Reading a minibinder interface, step by step

The target is a Replication initiator A N-terminal domain-containing protein from Bacillota, and the sequence used here may be a single domain of it. Its binding site spreads across helices, loops and an exposed strand edge, mixing hydrophobic patches with charged side chains.

Target sequence: MKTFCKLTTQSPAASYVPLPRFLLQDEALRGISNDAKVLYALLLDRASISRQNGYVEPDGTIRLYFTLEQAQTKLHRSRQSATRIFRELEYSDLII

Starting minibinder, 64 residues: PDEYEIFVDEETVEEVFDNPENAYFIVSEYIKKSKELGESISQEELEELLEGYEEKFKEEGLID

A model of the two together, with the target as the first chain:
């Protein structure tokens, strides 16, 4: 049984989302904000649902849609901040 | 016009969700603390927060 499955069933009101350790360990990623690292974790969490359902693109990526409003709500940030955070992820090559 | 079409690497998703040792398991406390302060915390503070929660979850039997 995966440890993550136990965690995700404990508290639906708390966002128990995996944050990859490499986001904090990779020197190339030290320049992006913690908000960007957290948003990326939220995107991976969304993508895990699509992966579980078998929705993987032929090139080995998972396509998902995420709005600025969703990012603002999840991160408790302004629209301007959410826009900047998405730009950080694009420049870091964590998302395509 | 504010919807992002995003592609993430399936291999990264697999590594994180199939290998719990590759990830911390709680980001909501970062969001809560960052909201309370009105600003982002340092990476060192984020690491301490996440490690503290990982230890708490181990003690509670929620993870390894």

The binder's strand pairs with target Ile62 to Phe66. Its first helix lies by target Leu44 and Arg51, a loop follows target Pro18 to Arg21, and two more helices reach toward target Val38 and Leu24. All structures and changes in binding described here are computed, not measured. Each step makes one or two substitutions in the template, meaning the best design so far, and is judged against it.

Problem. Consider binder Thr12 to Ile. Does it raise, lower or preserve binding?

Solution. It is predicted to preserve it, and the template stays. Both side chains rest against target Phe22 and Leu44 from the first helix, so the more hydrophobic isoleucine finds no new partner.

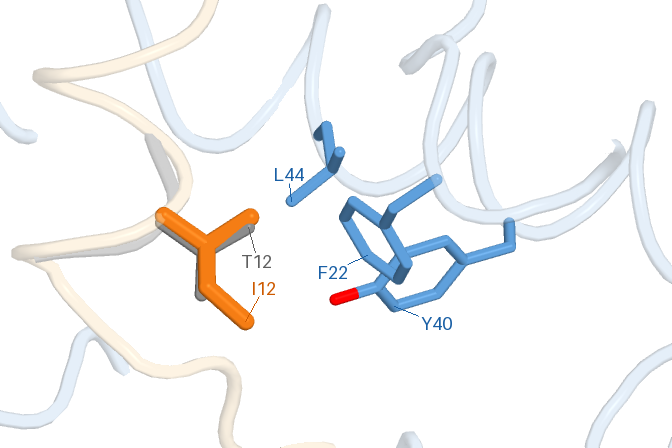
Thr12 to Ile, with the old side chain gray, the new one orange, and target Phe22, Tyr40 and Leu44 blue. Only one of the repeated predictions is pictured each time, with dashes for its possible hydrogen bonds; the text follows the consensus of the predictions, so the two can differ.

Problem. Are Glu10 to Thr and Phe25 to Ile worth making together?

Solution. Probably not, as binding is predicted to fall. In the first helix, Thr10 keeps the backbone hydrogen bond to target Gly60 but gives up Val56 and the salt bridge to Arg51. In the loop, Ile25 trades target Phe4 for Tyr16. Either substitution could be responsible, and neither is kept.

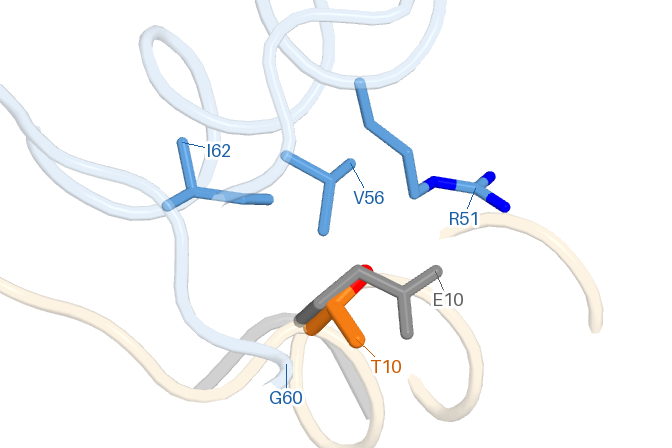
Glu10 to Thr beside target Arg51, Val56, Gly60 and Ile62.

Problem. At your best estimate, does Tyr4 to Gly with Glu10 to Tyr strengthen, weaken or preserve binding?

Solution. It preserves it, by this prediction, and the template is unchanged. Gly4 loses target Leu68 and Phe86 but retains the strand's backbone bond to Phe66. Tyr10 still lies against target Arg51, Val56 and Ile62, without a salt bridge. Unless the effects offset each other, neither the ring at 4 nor the charge at 10 is essential.

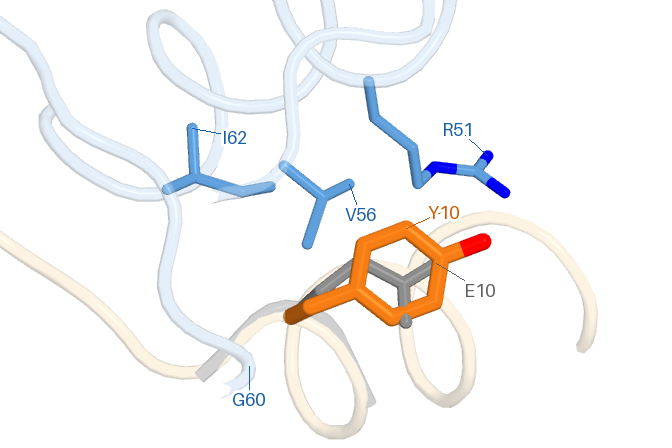
Glu10 to Tyr among target Arg51, Val56, Gly60 and Ile62.

Problem. Should we expect Ala23 to Glu to leave binding intact, or change it?

Solution. The predicted change is for the worse, so alanine stays. This loop position touches target Pro18 either way, but binder Ser42 and Gln43 lose contacts with target Asn34, Leu24 and Lys37. The longer, charged side chain may shift how the binder sits.

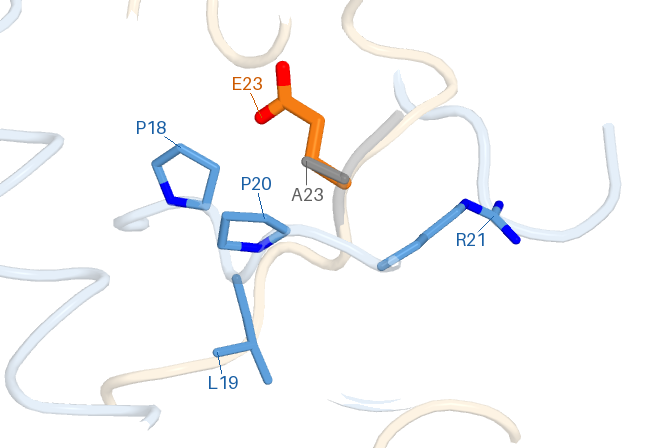
Ala23 to Glu alongside target Pro18 to Arg21.

Problem. A colleague thinks Tyr4 to Ser with Phe57 to Leu binds more poorly than the template. Is that true?

Solution. The prediction agrees, and the pair is dropped. Ser4 loses target Leu68 and Phe86, while Leu57, in the third helix, keeps target Tyr16 but loses Leu7. Since removing the ring at 4 is tolerated in step 3, suspicion falls on position 57, though nothing isolates it.

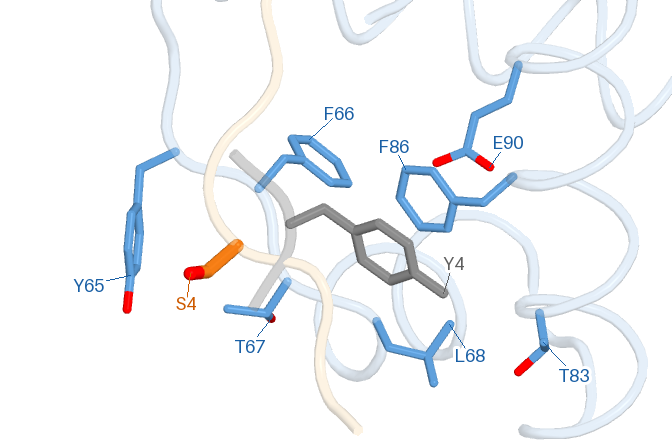
Tyr4 to Ser near target Phe66, Leu68 and Phe86.

Problem. Take Asp2 to Gln. Does binding rise, fall or hold?

Solution. It is predicted to fall, so aspartate remains. Near the binder's N-terminus, neutral glutamine keeps the backbone bond to target Leu68 but loses the packing there and the salt bridge to Arg79. Lost charge is a plausible but incomplete explanation, because that bridge also disappears in step 3 without net cost.

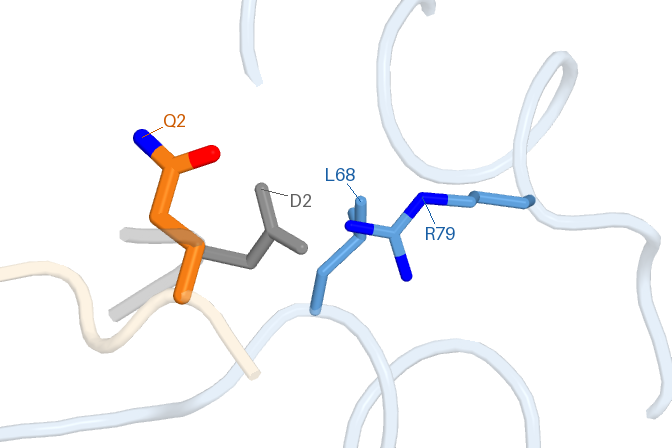
Asp2 to Gln with target Leu68 and Arg79.

Problem. Suppose we try Ala23 to Leu. Is it worth it?

Solution. Probably not; weaker binding is predicted, and the template stands. Leu23 keeps target Pro18 and adds a backbone hydrogen bond to Arg21, but binder Val16 loses its hold on target Pro18. With both glutamate and leucine disfavored, this position appears to prefer a small residue.

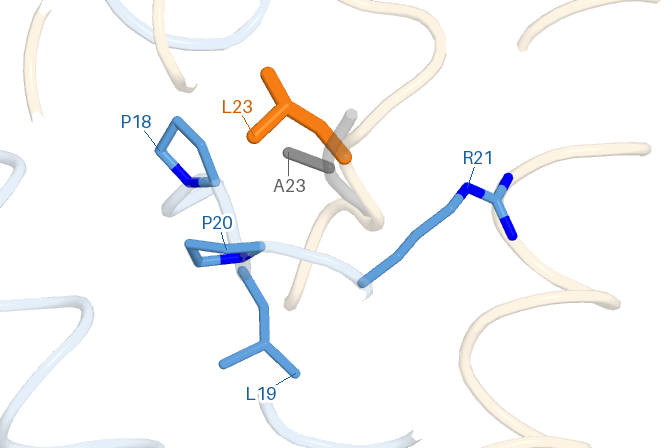
Ala23 to Leu alongside target Pro18 to Arg21.

Problem. Would you estimate that Glu5 to Asp with Glu10 to Arg strengthens, weakens or preserves binding?

Solution. It preserves it, as computed, and is not carried forward. On the strand, Asp5 exchanges a hydrogen bond to target Tyr65 for a salt bridge to Arg63. Arg10 loses target Arg51 but holds Val56 and Ile62. Glutamate, tyrosine and arginine all reach target Val56 whereas threonine does not, suggesting that length matters more than charge.

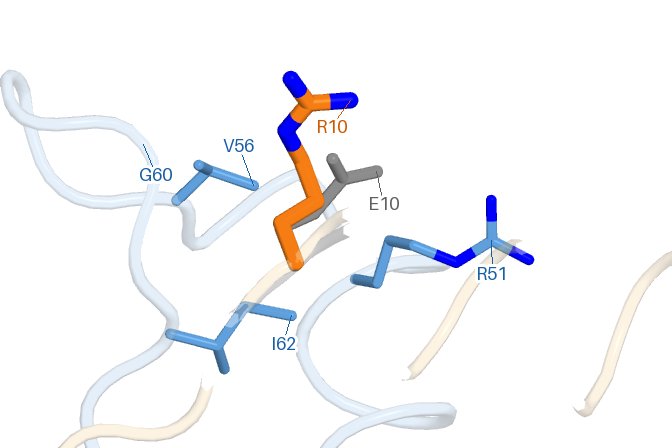
Glu10 to Arg near target Arg51, Val56, Gly60 and Ile62.

Problem. Will Glu39 to Tyr leave binding intact, or alter it?

Solution. It is expected to leave it intact, and glutamate stays. Both residues only graze target Arg77 from a binder loop, so the ring adds little.

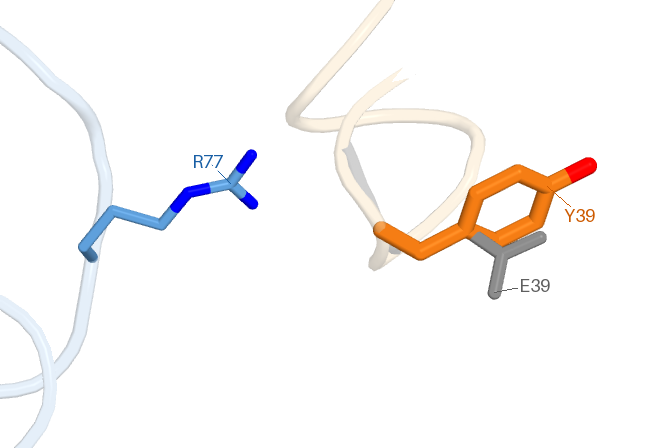
Glu39 to Tyr next to target Arg77.

Problem. Is a colleague justified in thinking that Ser28 to Glu binds more poorly than the template?

Solution. No, it is predicted to bind more strongly, and it becomes the template. In the second helix, Ser28 makes a backbone bond to target Ser15. Glu28 instead lies against target Tyr16 and hydrogen bonds to the backbone of Val17. Its extra length probably lets the carboxylate reach a backbone amide. Binder Leu46 and Leu50 also settle onto target Leu24, although a few contacts elsewhere lapse.

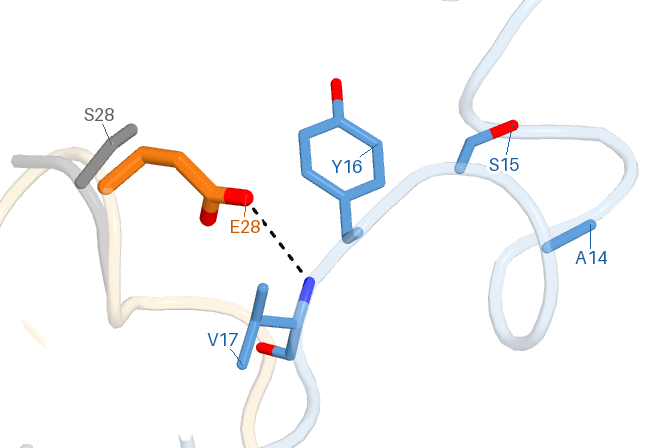
Ser28 to Glu beside target Ser15, Tyr16 and Val17.

Problem. Consider Phe7 to Leu with Ile26 to Lys. Is binding raised, lowered or preserved?

Solution. It is lowered in the prediction, and neither is kept. On the strand, Leu7 loses target Glu57, Thr61 and the backbone bond to Ile96. In the loop, Lys26 leaves target Leu19 for Tyr16. Reduced strand packing or the loss of a hydrophobic loop contact could each account for this.

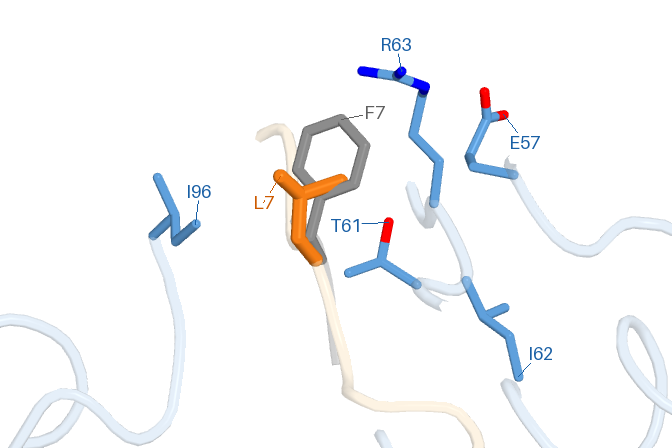
Phe7 to Leu among target Glu57, Thr61, Arg63 and Ile96.

Problem. Is Tyr24 to Phe worthwhile?

Solution. Not for binding, since no change is expected, and tyrosine remains. Either loop residue bonds through its backbone to target Leu19 and leans on Arg21 and Leu24, so the hydroxyl appears dispensable.

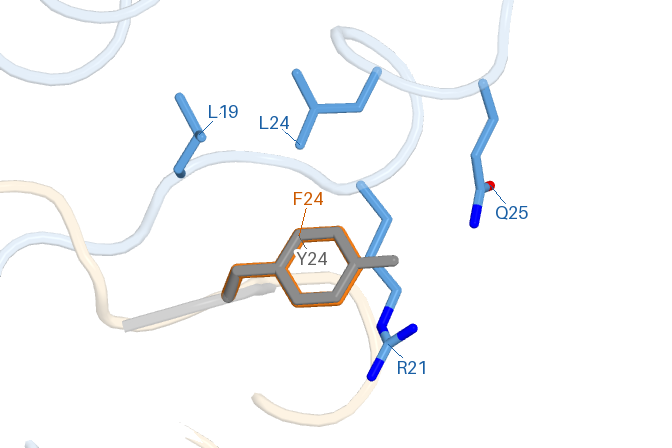
Tyr24 to Phe with target Leu19, Arg21 and Leu24.

Problem. What is your best estimate for Glu54 to Asn with Glu60 to Asp: stronger, weaker or similar binding?

Solution. Weaker, by this prediction, so the template holds. In the third helix, neutral Asn54 cannot maintain the salt bridge to target Arg21, while position 60 has no lasting target contact in either form. The bridge is the likelier cause, but the substitutions come together, and binder Val27 also loses target Val17 and Leu19.

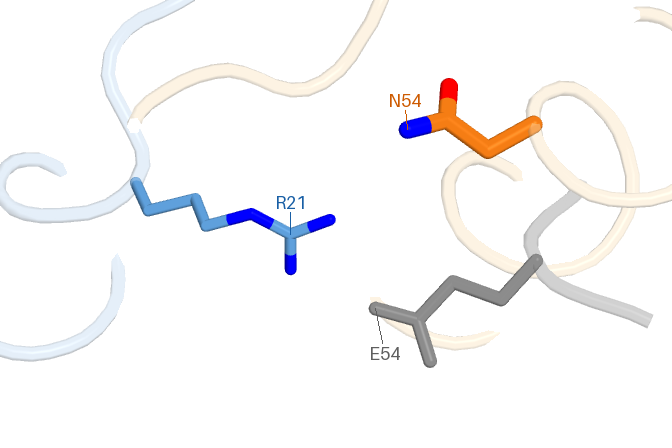
Glu54 to Asn near target Arg21.

Problem. Should we expect Phe17 to Leu to leave binding as it is, or change it?

Solution. A large change for the worse is predicted, and phenylalanine stays. From the first helix, its ring spans target Pro18, Leu44, Asp45 and Ser48, of which leucine retains only Ser48. Being hydrophobic is apparently not enough, and the broad ring seems needed to fill the space between the target's loop and helix.

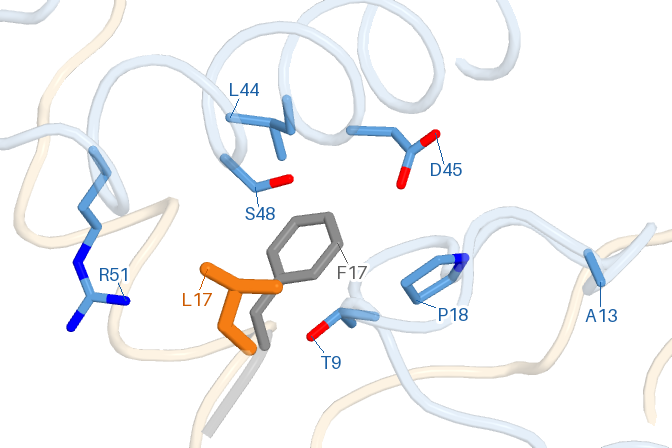
Phe17 to Leu among target Pro18, Leu44, Asp45 and Ser48.

Problem. A colleague expects Phe7 to Ile with Glu14 to Lys to bind more poorly than the template. Do you agree?

Solution. No, stronger binding is predicted, and both substitutions join Glu28 in the template. Ile7 keeps target Thr61, Arg63 and Ile96 but loses Glu57 and the backbone bond to Ile96. Lys14, in the first helix, touches target Arg51 without the former salt bridge. These contacts do not explain the gain. Branching near the backbone may suit isoleucine to the strand better than leucine, but neither substitution can be credited alone.

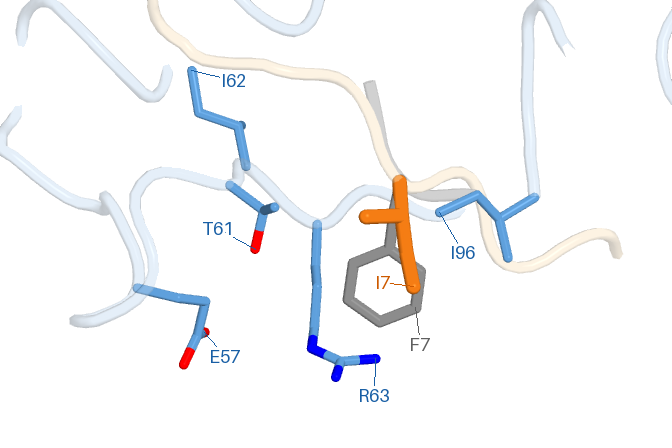
Phe7 to Ile among target Glu57, Thr61, Arg63 and Ile96.

Problem. Consider Glu39 to Trp. Does it raise, lower or preserve binding?

Solution. It lowers predicted binding sharply and is discarded. In this template, Glu39 makes a backbone hydrogen bond to target Arg77. Tryptophan replaces that with packing, and binder Glu28 loses its grip on target Val17. Tyrosine is tolerated on the earlier template, so the trouble may be tryptophan's greater bulk or the changed setting.

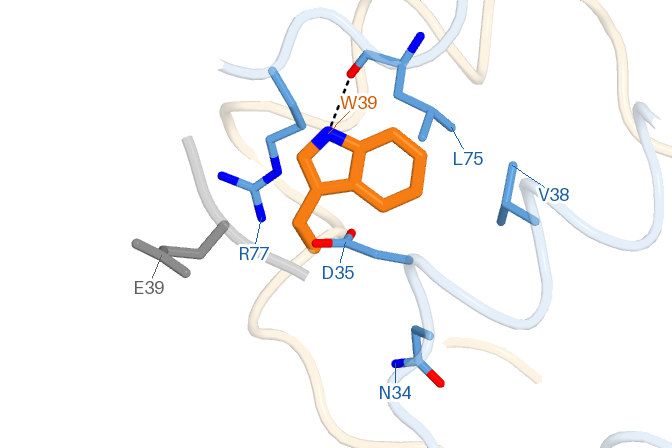
Glu39 to Trp near target Asn34, Asp35 and Arg77, with the old binder laid onto the new pose.

Problem. How about Leu46 to Tyr: is it worth making?

Solution. Probably not, as modelled binding drops, and leucine is retained. From the third helix, Tyr46 keeps target Leu24 and also reaches Asn34, but binder Ile41 loses its backbone bond to that asparagine. The ring may displace a more useful interaction than it adds.

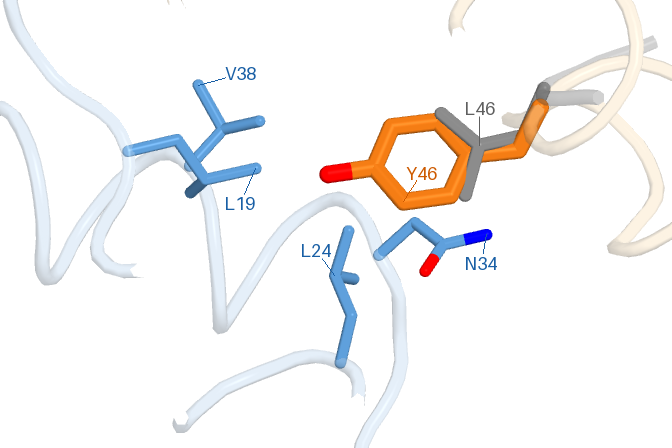
Leu46 to Tyr near target Leu24 and Asn34.

Problem. Would you judge that Asp9 to Ser strengthens, weakens or preserves binding?

Solution. It preserves it, as computed, and the template stays. At the strand's end, either residue only brushes target Gly60. Binder Ile7 gains a backbone bond to target Ile96, without evident benefit.

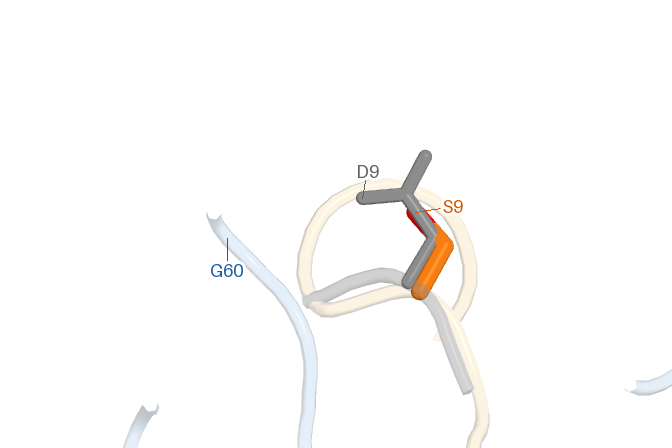
Asp9 to Ser next to target Gly60.

Problem. Does Glu5 to Pro with Glu39 to Asp leave binding intact, or change it?

Solution. It is predicted to change it for the worse, and neither is adopted. Asp39 keeps the backbone bond to target Arg77. Pro5 loses the salt bridge to target Arg63 and the hydrogen bond to Tyr65, while binder Asp2 and Tyr4 lose their backbone bonds to target Leu68 and Phe66. Proline, rigid and lacking an amide hydrogen, probably disturbs the strand pairing, though it is not tested alone.

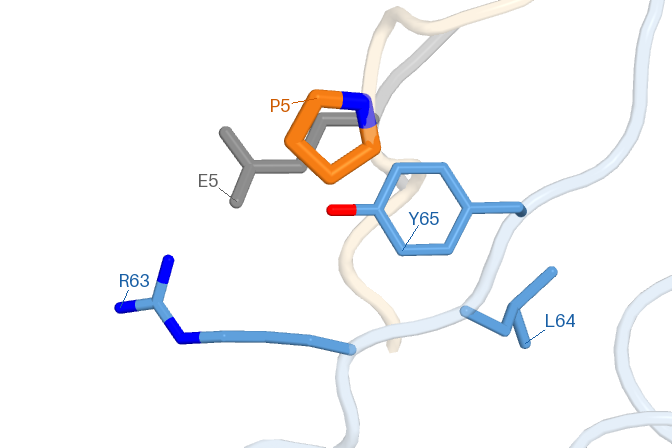
Glu5 to Pro beside target Arg63, Leu64 and Tyr65.

The best design overall comes from step 15 and carries Phe7 to Ile, Glu14 to Lys and Ser28 to Glu. It is predicted to bind far better than the start, with a confidently modelled interface.

Final sequence: PDEYEIIVDEETVKEVFDNPENAYFIVEEYIKKSKELGESISQEELEELLEGYEEKFKEEGLID

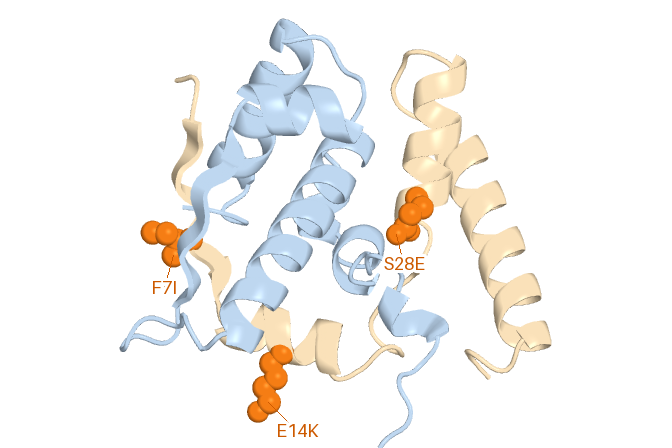
The whole final complex, with the target pale blue, the binder pale orange, and side chains that differ from the start as orange spheres.

For this target, the predictions most clearly favor a broad aromatic ring at binder position 17, between target Pro18 and Leu44, and a glutamate at 28 that reaches the backbone of target Val17. They also prefer a small residue at binder position 23, aspartate at 2 near target Arg79, and leucine at 46 against target Leu24.

Less certainly, because the evidence comes from paired substitutions, they favor a regular binder strand along target Ile62 to Phe66, binder Ile7 together with Lys14, a long side chain at 10, an acid at 54 and phenylalanine at 57. Binder positions 9, 12 and 24 tolerate the modest changes tried. The predictions argue most strongly against leucine at 17 and tryptophan at 39, and also against enlarging 23 or 46 and, probably, placing proline in the strand.